Reading a Lone Glutamate: An Antibody Fv Against an Imm50 Family Immunity Protein

In the middle of a mostly greasy strand, this target displays a single glutamate. That acid is the most distinctive feature of the site: a negative charge with valine and leucine for close company. An antibody here has to satisfy the charge and cover the grease around it. The target is an Imm50 family immunity protein from Actinokineospora, and the binder is an antibody Fv, a paired heavy and light variable domain.

Every structure and every outcome below is computed from predicted complexes; none has been measured in a laboratory.

Target sequence: MTADLTEAISGLDLINLHWDDRGAELSVSFEGPLKRPFSPDEPDHDHVRLRLSFTGVSEFRVRGWSHIPIDSATVTQTADGVEATFTGPATSAEVTARSVELLAVSTFRLAAP

Starting design: VH: EVKLLESGPGLVQPSQTLSLTCTVSGFPVALYRVSWVRQPPGKGLEWIAAIALFDRKLYNSALKSRLSINRDTSKSQVFLKMNSLQTEDTAIYFCTRGHDEPAFYYWGPGTMVTVSS VL: DIQMTQSPPSLSASLGDKVTITCQASQDIRNKLAWYQQKPGKAPRQLIRYASELMLGTPSRFSGSGSGRDFSFSISNVASEDIASYYCLQYGGLLTFGAGTKLEIK

The predicted pose of the binder on its target:
Amino acid sequence: MTADLTEAISGLDLINLHWDDRGAELSVSFEGPLKRPFSPDEPDHDHVRLRLSFTGVSEFRVRGWSHIPIDSATVTQTADGVEATFTGPATSAEVTARSVELLAVSTFRLAAP
Amino acid sequence: EVKLLESGPGLVQPSQTLSLTCTVSGFPVALYRVSWVRQPPGKGLEWIAAIALFDRKLYNSALKSRLSINRDTSKSQVFLKMNSLQTEDTAIYFCTRGHDEPAFYYWGPGTMVTVSS
Amino acid sequence: DIQMTQSPPSLSASLGDKVTITCQASQDIRNKLAWYQQKPGKAPRQLIRYASELMLGTPSRFSGSGSGRDFSFSISNVASEDIASYYCLQYGGLLTFGAGTKLEIK
């Protein structure tokens, strides 16, 4: 299970972090080239966008923020909840939470500039 | 395309255990929350249970002592068991999945369960 | 647990009317509220998420508003195809439906 989620987000760019203090919730959005286990919504879609929602967040730490992609992501289940780490050349984010869900998965065709 | 399909016994007797299966396609069942919702004839909707990422299990508090939810990711199936059935458990049982929030956007057609001696 | 109080339990309207249904949560759920339409013999259809955001395919005559504990759902220009039962669902904690509102056309 843990390896499947980490594998699913591997190689995707971290594009958004949204913190909601009232509910101790953190949403983290990723996008990048379409890959397993995701299927395209349309036959010509070559990219995926997804969102992880962390609830019951007890620790959230971000150092640096950049449009440069992350190099690695891990999400692991612990005895007390989940721990996540997202790292890139200019970004490091760490999350400790009670739970995590994969909520939004969509696919799209990347438009040429 | 996201699809969910319920299957169950139809008629069961009081005190028996209900076993329901939700067979899904179009999404990886291990990564998404799948819920069970029931509706007694002529009455409102009631959420029963869910199974989510990392096999986390959520139960309706009033029913929790009688419920067990599990899944088999290799078969793309979610299972609900309910012990100690009573006539009040007579309902249509739906399995559902959310869209971009933990609500109920995709629904199966439902399966009728009648608890009667 | 979070209780949802939905009003009214039934509603009779003429074609073209505007109708409003309310839900009140026992605790603050921010905007974690959805609205459903259910026609007889069918599975429910989600119309709205996050209290006010229309799902794809929901006609613009449907609307939702509110946050915190008090929420409203409205249908402007009621049509015959709007005959159904309507339910709110909170998903700020565990999941709780309102008791439902049956809409009829007189």
């Amino acid at each position: 299970m843990t390896a499947d989620l980490t594998e699913a987000i591997s190689g995707l760019d971290l594009i958004n972090l949204h913190w909601d203090d009232r509910g101790a919730e953190l949403s983290v959005s990723f996008e990048g080239p379409l890959k397993r286990p995701f299927s395209p919504d349309e036959p010509d879609h070559d990219h995926v966008r997804l969102r992880l929602s962390f609830t019951g967040v007890s620790e959230f730490r971000v150092r640096g923020w950049s449009h440069i992609p992350i190099d690695s992501a891990t999400v692991t289940q612990t005895a007390d909840g989940v721990e996540a780490t997202f790292t890139g050349p200019a970004t490091s984010a760490e999350v400790t939470a009670r739970s995590v869900e994969l909520l939004a998965v969509s696919t799209f065709r990347l438009a040429a500039p | 395309e996201v699809k969910l399909l319920e299957s169950g016994p139809g008629l069961v007797q009081p005190s028996q255990t209900l076993s329901l299966t939700c067979t899904v396609s179009g999404f990886p069942v291990a990564l998404y929350r799948v819920s069970w919702v029931r509706q007694p004839p002529g009455k409102g909707l009631e959420w029963i249970a869910a199974i989510a990422l990392f096999d986390r299990k959520l139960y309706n508090s009033a029913l929790k002592s009688r419920l067990s939810i599990n899944r088999d990711t290799s078969k793309s199936q979610v299972f609900l068991k309910m012990n100690s059935l009573q006539t009040e458990d007579t309902a249509i049982y739906f399995c559902t999945r959310g869209h971009d929030e933990p609500a109920f956007y995709y629904w199966g057609p439902g399966t009728m369960v009648t608890v009667s001696s | 647990d979070i209780q949802m109080t939905q009003s009214p339990p039934s509603l009779s309207a003429s074609l073209g009317d505007k109708v409003t249904i309310t839900c009140q949560a026992s605790q603050d759920i921010r905007n974690k509220l959805a609205w459903y339409q259910q026609k007889p013999g069918k599975a429910p259809r989600q119309l709205i998420r996050y209290a006010s955001e229309l799902m794809l395919g929901t006609p613009s005559r449907f609307s939702g508003s509110g946050s915190g504990r008090d929420f409203s759902f409205s249908i402007s220009n009621v049509a015959s195809e709007d005959i159904a039962s309507y339910y709110c669902l909170q998903y700020g904690g565990l999941l709780t439906f309102g008791a439902g509102t049956k809409l009829e056309i007189k």

Binder residues carry the prefix H: or L: for heavy or light chain, and target residues carry none. Numbering simply counts along each chain, so it is not an antibody numbering scheme.

The glutamate is E101. In the starting model H:R33, in CDR-H1, forms a salt bridge with it. H:L31 and H:Y32 lie against L102, H:L53 and H:F54 cover V100 and its surroundings, and H:P28 rests on P37 in a loop. At the other end of the site, L:R30 and L:K32 pair with the acids D20 and E25. Each variant below is compared with the running best, which changes only when a variant outranks it.

1. The first variant makes one substitution, R to M at position H:33. Its predicted effect is neutral, and the starting design remains the running best. H:R33 had paired its positive charge with E101, while H:M33 has only slight contact there. H:R56, in CDR-H2, now forms a salt bridge with E101 instead, which may be why losing the first arginine costs so little.

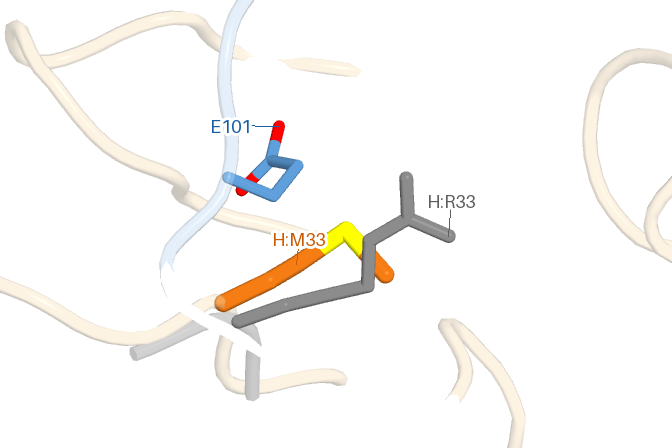
R to M at position H:33, with the old side chain in gray, the new one in orange and target residue E101 in blue. Dashes in these pictures mark polar contacts in a single prediction; the description keeps to bonds found in a majority of the models.

2. Next comes P to I at position H:28, at the start of CDR-H1. The substitution is predicted to impair binding, and it is not carried forward. Proline and isoleucine both rest against P37, so the local contact survives. What disappears is the contact between H:L53 and L5 on the target's helix. Isoleucine's different shape may shift the loop slightly, but the contacts do not prove it.

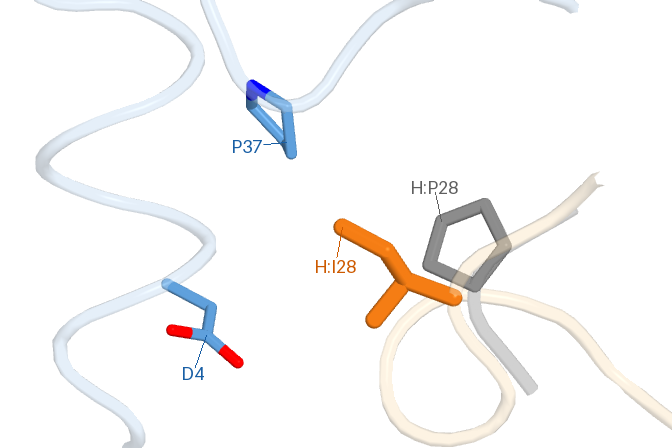
P to I at position H:28, shown with target residues D4 and P37.

3. The third variant changes L to Y at position H:31, in CDR-H1. It is favored by the calculation and becomes the running best. H:L31 had touched only L5 and L102. H:Y31 reaches A3, D4, L5, A8, P37 and L102, and its side chain hydrogen-bonds to the backbone of D4. A large aromatic ring with a polar tip probably suits this greasy pocket with exposed backbone at its edge. Nearby, H:A30 gains contact with A3, and the H:T73 side chain hydrogen-bonds to the backbone of M1.

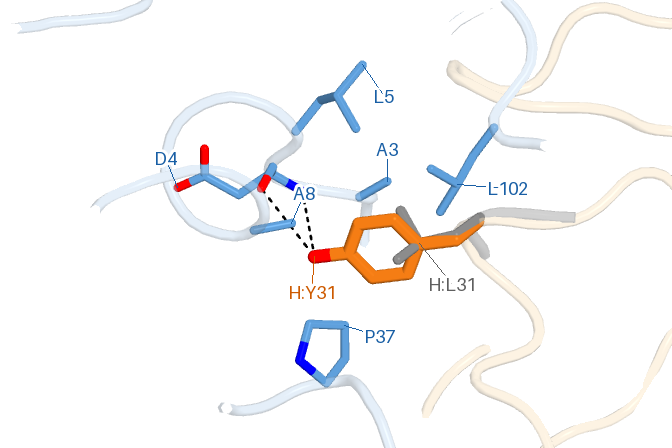
L to Y at position H:31, shown with target residues A3, D4, L5, A8, P37 and L102.

4. Y to F at the same position, H:31, removes just the hydroxyl. The calculation disfavors it, so H:Y31 stays. The phenylalanine still covers D4, L5, A8, P37 and L102, but the hydrogen bond to D4 is gone, and so are the contact with A3 and the neighboring H:A30 and H:T73 contacts. The likeliest reading is that the ring alone does only part of the job.

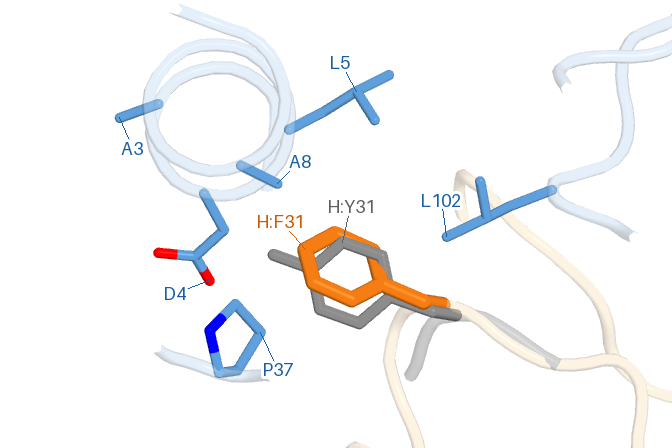
Y to F at position H:31, shown with target residues A3, D4, L5, A8, P37 and L102.

5. F to L at position H:54, in CDR-H2, is predicted to leave binding about where it was, and the running best is unchanged. H:F54 had covered V75, Q77, V82 and V100, with its own backbone hydrogen-bonded to Q77. H:L54 touches A3 and V75 instead. H:Y31 also loses its hydrogen bond to D4, while H:R33 gains packing against E101. The contact losses look larger than the outcome, and the model does not explain why.

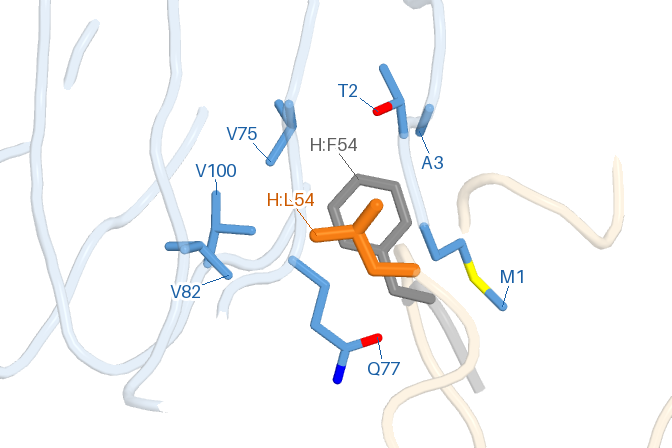
F to L at position H:54, shown with target residues M1, T2, A3, V75, Q77, V82 and V100.

6. This variant carries two substitutions, P to T at position H:28 and R to N at position H:33. Together they are predicted to destabilize the complex severely, and neither is kept. The model no longer gives a trustworthy placement of the binder, so there are no new contacts to interpret. The pair removes both the proline that met P37 and the positive charge that met E101, but the result cannot be divided between them.

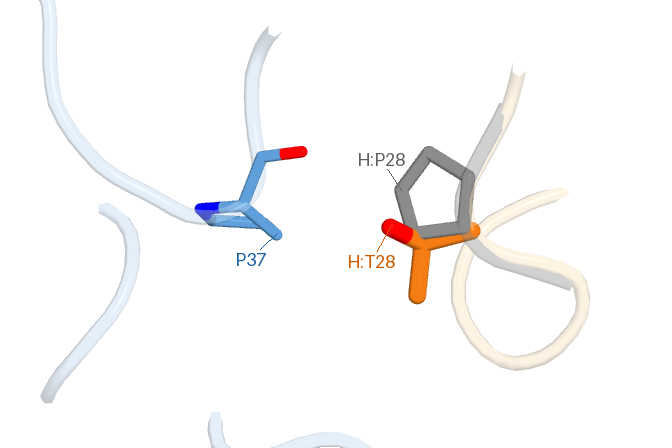
P to T at position H:28, with the variant laid onto the earlier design's pose and target residue P37 shown.

7. A to F at position H:30, in CDR-H1, is predicted to diminish binding sharply, and alanine stays. H:A30 is a small residue resting against A3. With phenylalanine there, the predicted complex loses its dependable arrangement. A bulky ring may simply be too large for a spot that alanine fills, although no reliable contacts remain to test that idea.

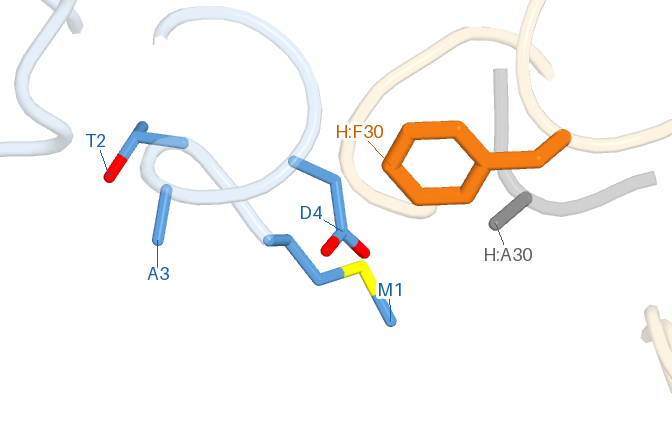
A to F at position H:30, shown with target residues M1, T2, A3 and D4.

8. Two substitutions arrive together: Y to F at position H:32, in CDR-H1, and M to E at position L:55, in CDR-L2. The predicted effect is positive, and both are carried forward in the new running best. H:Y32 had only grazed L102 and V105, whereas H:F32 packs against both, plausibly because a ring without a hydroxyl suits greasy neighbors. The backbones of H:D100 and L103 also gain a hydrogen bond. Position L:55 has no steady target contact before or after, but its share of the gain remains untested.

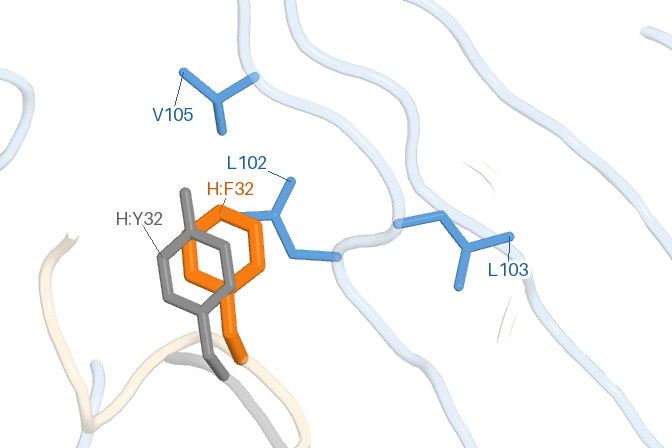
Y to F at position H:32, shown with target residues L102, L103 and V105.

9. Y to G at position H:31 strips away the whole side chain. It is predicted to destabilize the complex drastically, and tyrosine is retained. Glycine can supply neither the packing over A3, L5, A8, P37 and L102 nor the side-chain hydrogen bond to D4. The binding pose itself becomes unreliable, which fits the loss of such a broad contact.

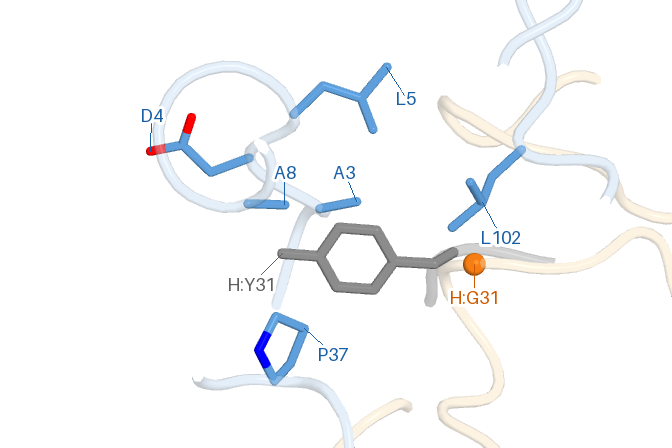
Y to G at position H:31, with the variant laid onto the earlier design's pose and target residues A3, D4, L5, A8, P37 and L102 shown.

10. F to Y at position H:54 is predicted to improve binding, and the tyrosine joins the running best. Both residues pack against Q77, V82 and V100, while the phenylalanine's contact with L5 drops away. The added hydroxyl may be at ease beside polar Q77, but no new hydrogen bond appears, so the contacts leave the gain largely unexplained.

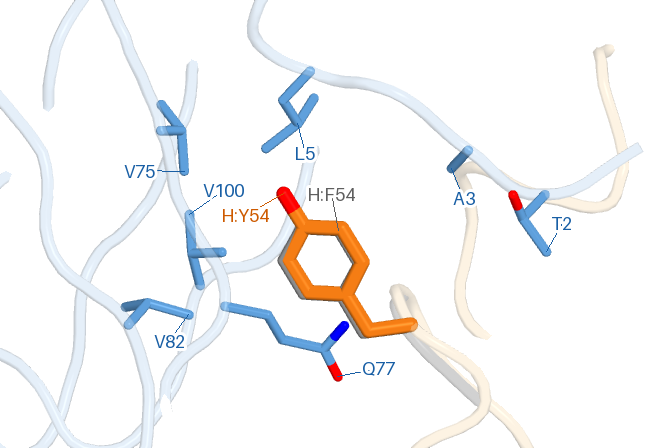
F to Y at position H:54, shown with target residues T2, A3, L5, V75, Q77, V82 and V100.

11. R to Y at position H:33 returns to the residue facing E101. This one is predicted to weaken binding, and arginine remains. H:Y33 merely brushes E101. H:R56 again takes up the salt bridge, just as it did with methionine, but here H:Y54 also loses its contact with V100. An uncharged ring is probably a poorer partner for the acid, and the backup arginine does not fully compensate.

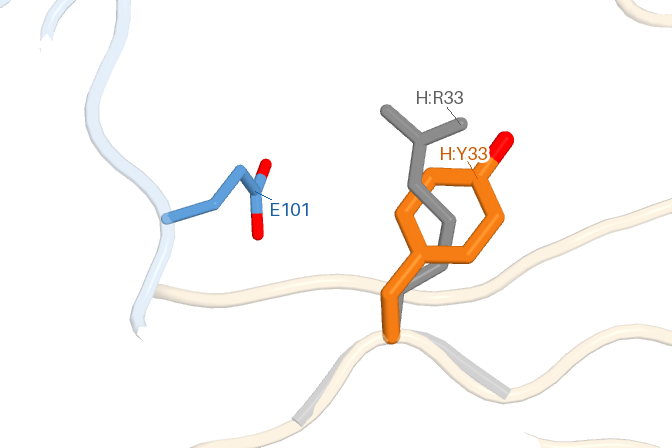
R to Y at position H:33, shown with target residue E101.

12. Another double variant combines Y to T at position H:31 with H to Y at position H:99, in CDR-H3. It is strongly disfavored by the calculation, and both changes are dropped. H:T31 has only faint contact with T2, A3 and L102, and the hydrogen bond to D4 is lost. Contacts from H:P28, H:A30 and H:T73 go too, though H:F32 gains A104. Position H:99 grazes L103 either way. Threonine's small size is a plausible cause, but the two substitutions were not separated.

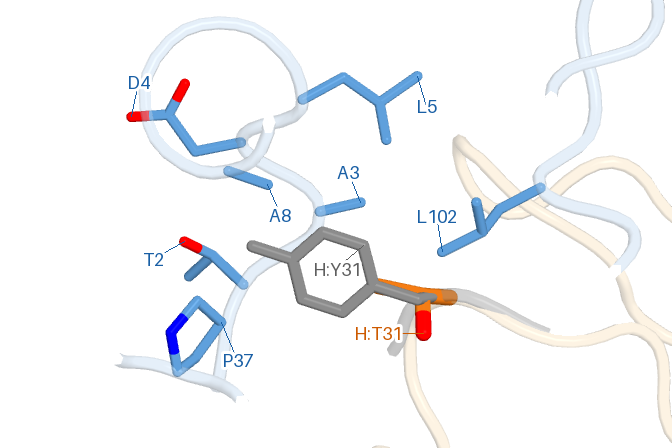
Y to T at position H:31, shown with target residues T2, A3, D4, L5, A8, P37 and L102.

13. On the light chain, Y to R at position L:50, in CDR-L2, is predicted to boost binding and enters the running best. That is surprising, because L:Y50 only skimmed R51 and L:R50 places a second positive charge near it. H:P102 gains packing on L103, but the direct contacts do not explain why the arginine is favored.

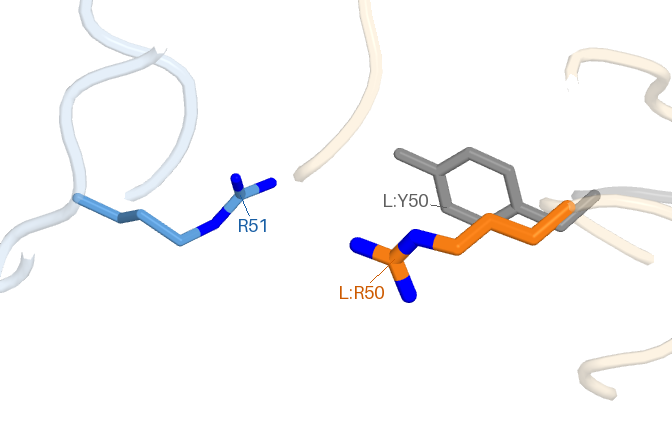
Y to R at position L:50, shown with target residue R51.

14. Y to H at position H:31 keeps a ring but makes it smaller and more polar. It is predicted to impair binding badly, so tyrosine stays. H:H31 holds on to A3 and P37 but gives up L5, A8, L102 and the hydrogen bond to D4. Histidine's polarity and smaller size probably serve this greasy surface poorly.

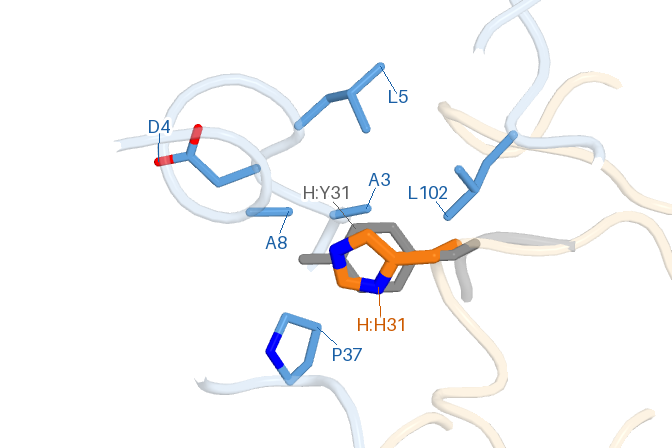
Y to H at position H:31, shown with target residues A3, D4, L5, A8, P37 and L102.

15. Y to L at position H:54 is predicted to destabilize the complex heavily, and it is rejected. Contacts with Q77 and V82 give way to A3 and V75. H:Y31 loses A3 and its hydrogen bond to D4, and L:R30 loses its salt bridge with D20. Losing the aromatic ring may matter, yet leucine replaced phenylalanine here earlier at little predicted cost, so the penalty seems to depend on the rest of the design.

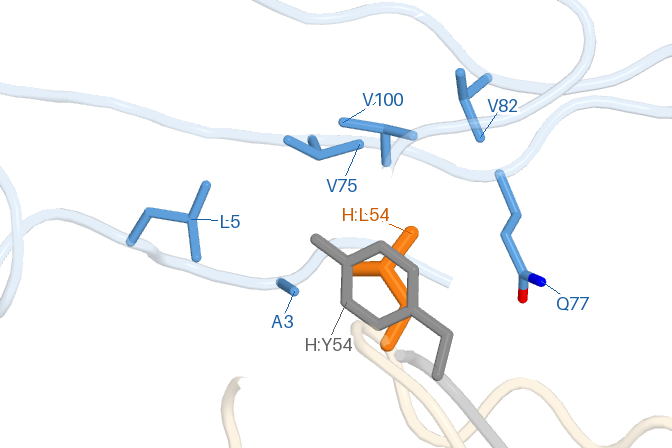
Y to L at position H:54, shown with target residues A3, L5, V75, Q77, V82 and V100.

The overall best is the design carrying H:Y31, H:F32, H:Y54, L:R50 and L:E55. It is predicted to bind far better than the starting design.

Final design: VH: EVKLLESGPGLVQPSQTLSLTCTVSGFPVAYFRVSWVRQPPGKGLEWIAAIALYDRKLYNSALKSRLSINRDTSKSQVFLKMNSLQTEDTAIYFCTRGHDEPAFYYWGPGTMVTVSS VL: DIQMTQSPPSLSASLGDKVTITCQASQDIRNKLAWYQQKPGKAPRQLIRRASELELGTPSRFSGSGSGRDFSFSISNVASEDIASYYCLQYGGLLTFGAGTKLEIK

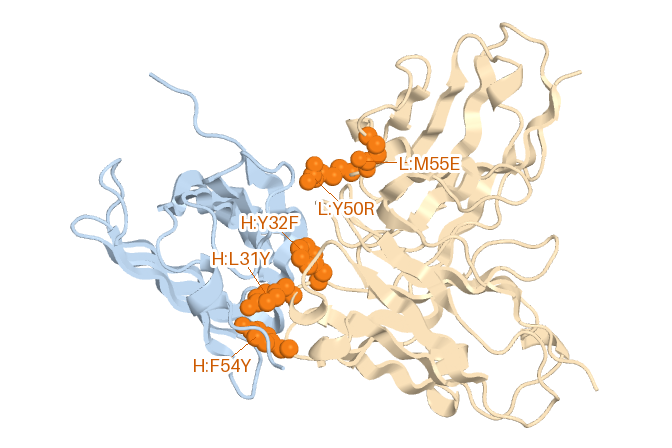
The whole final complex, with the target in pale blue, the binder in pale orange and the side chains that differ from the start as orange spheres.

What does this target want from a binder? Above all, the predictions favor tyrosine at H:31, where a large ring covers L5, A8, P37 and L102 and a polar tip reaches the backbone of D4. Phenylalanine is weaker there, and glycine and histidine are much worse. Threonine also failed badly, though alongside another change.

At H:54 they favor an aromatic residue, tyrosine over phenylalanine, near Q77 and V82; leucine is risky. At H:32, phenylalanine suits L102 and V105, with the caveat that it arrived together with L:E55.

For E101, keep arginine at H:33. Methionine is tolerated and tyrosine is not, while H:R56 can partly stand in. Keep H:30 small and H:28 proline. Arginine at L:50 is favored for reasons the contacts do not reveal.

Other positions were never varied, so their value is inferred from contacts alone: L:R30 and L:K32 meet the acids D20 and E25, H:D100 and H:E101 pair with R51, and H:L53 and H:P102 cover greasy residues. The safest course is to match those charges, keep the grease covered, and avoid small or strongly polar side chains at H:31.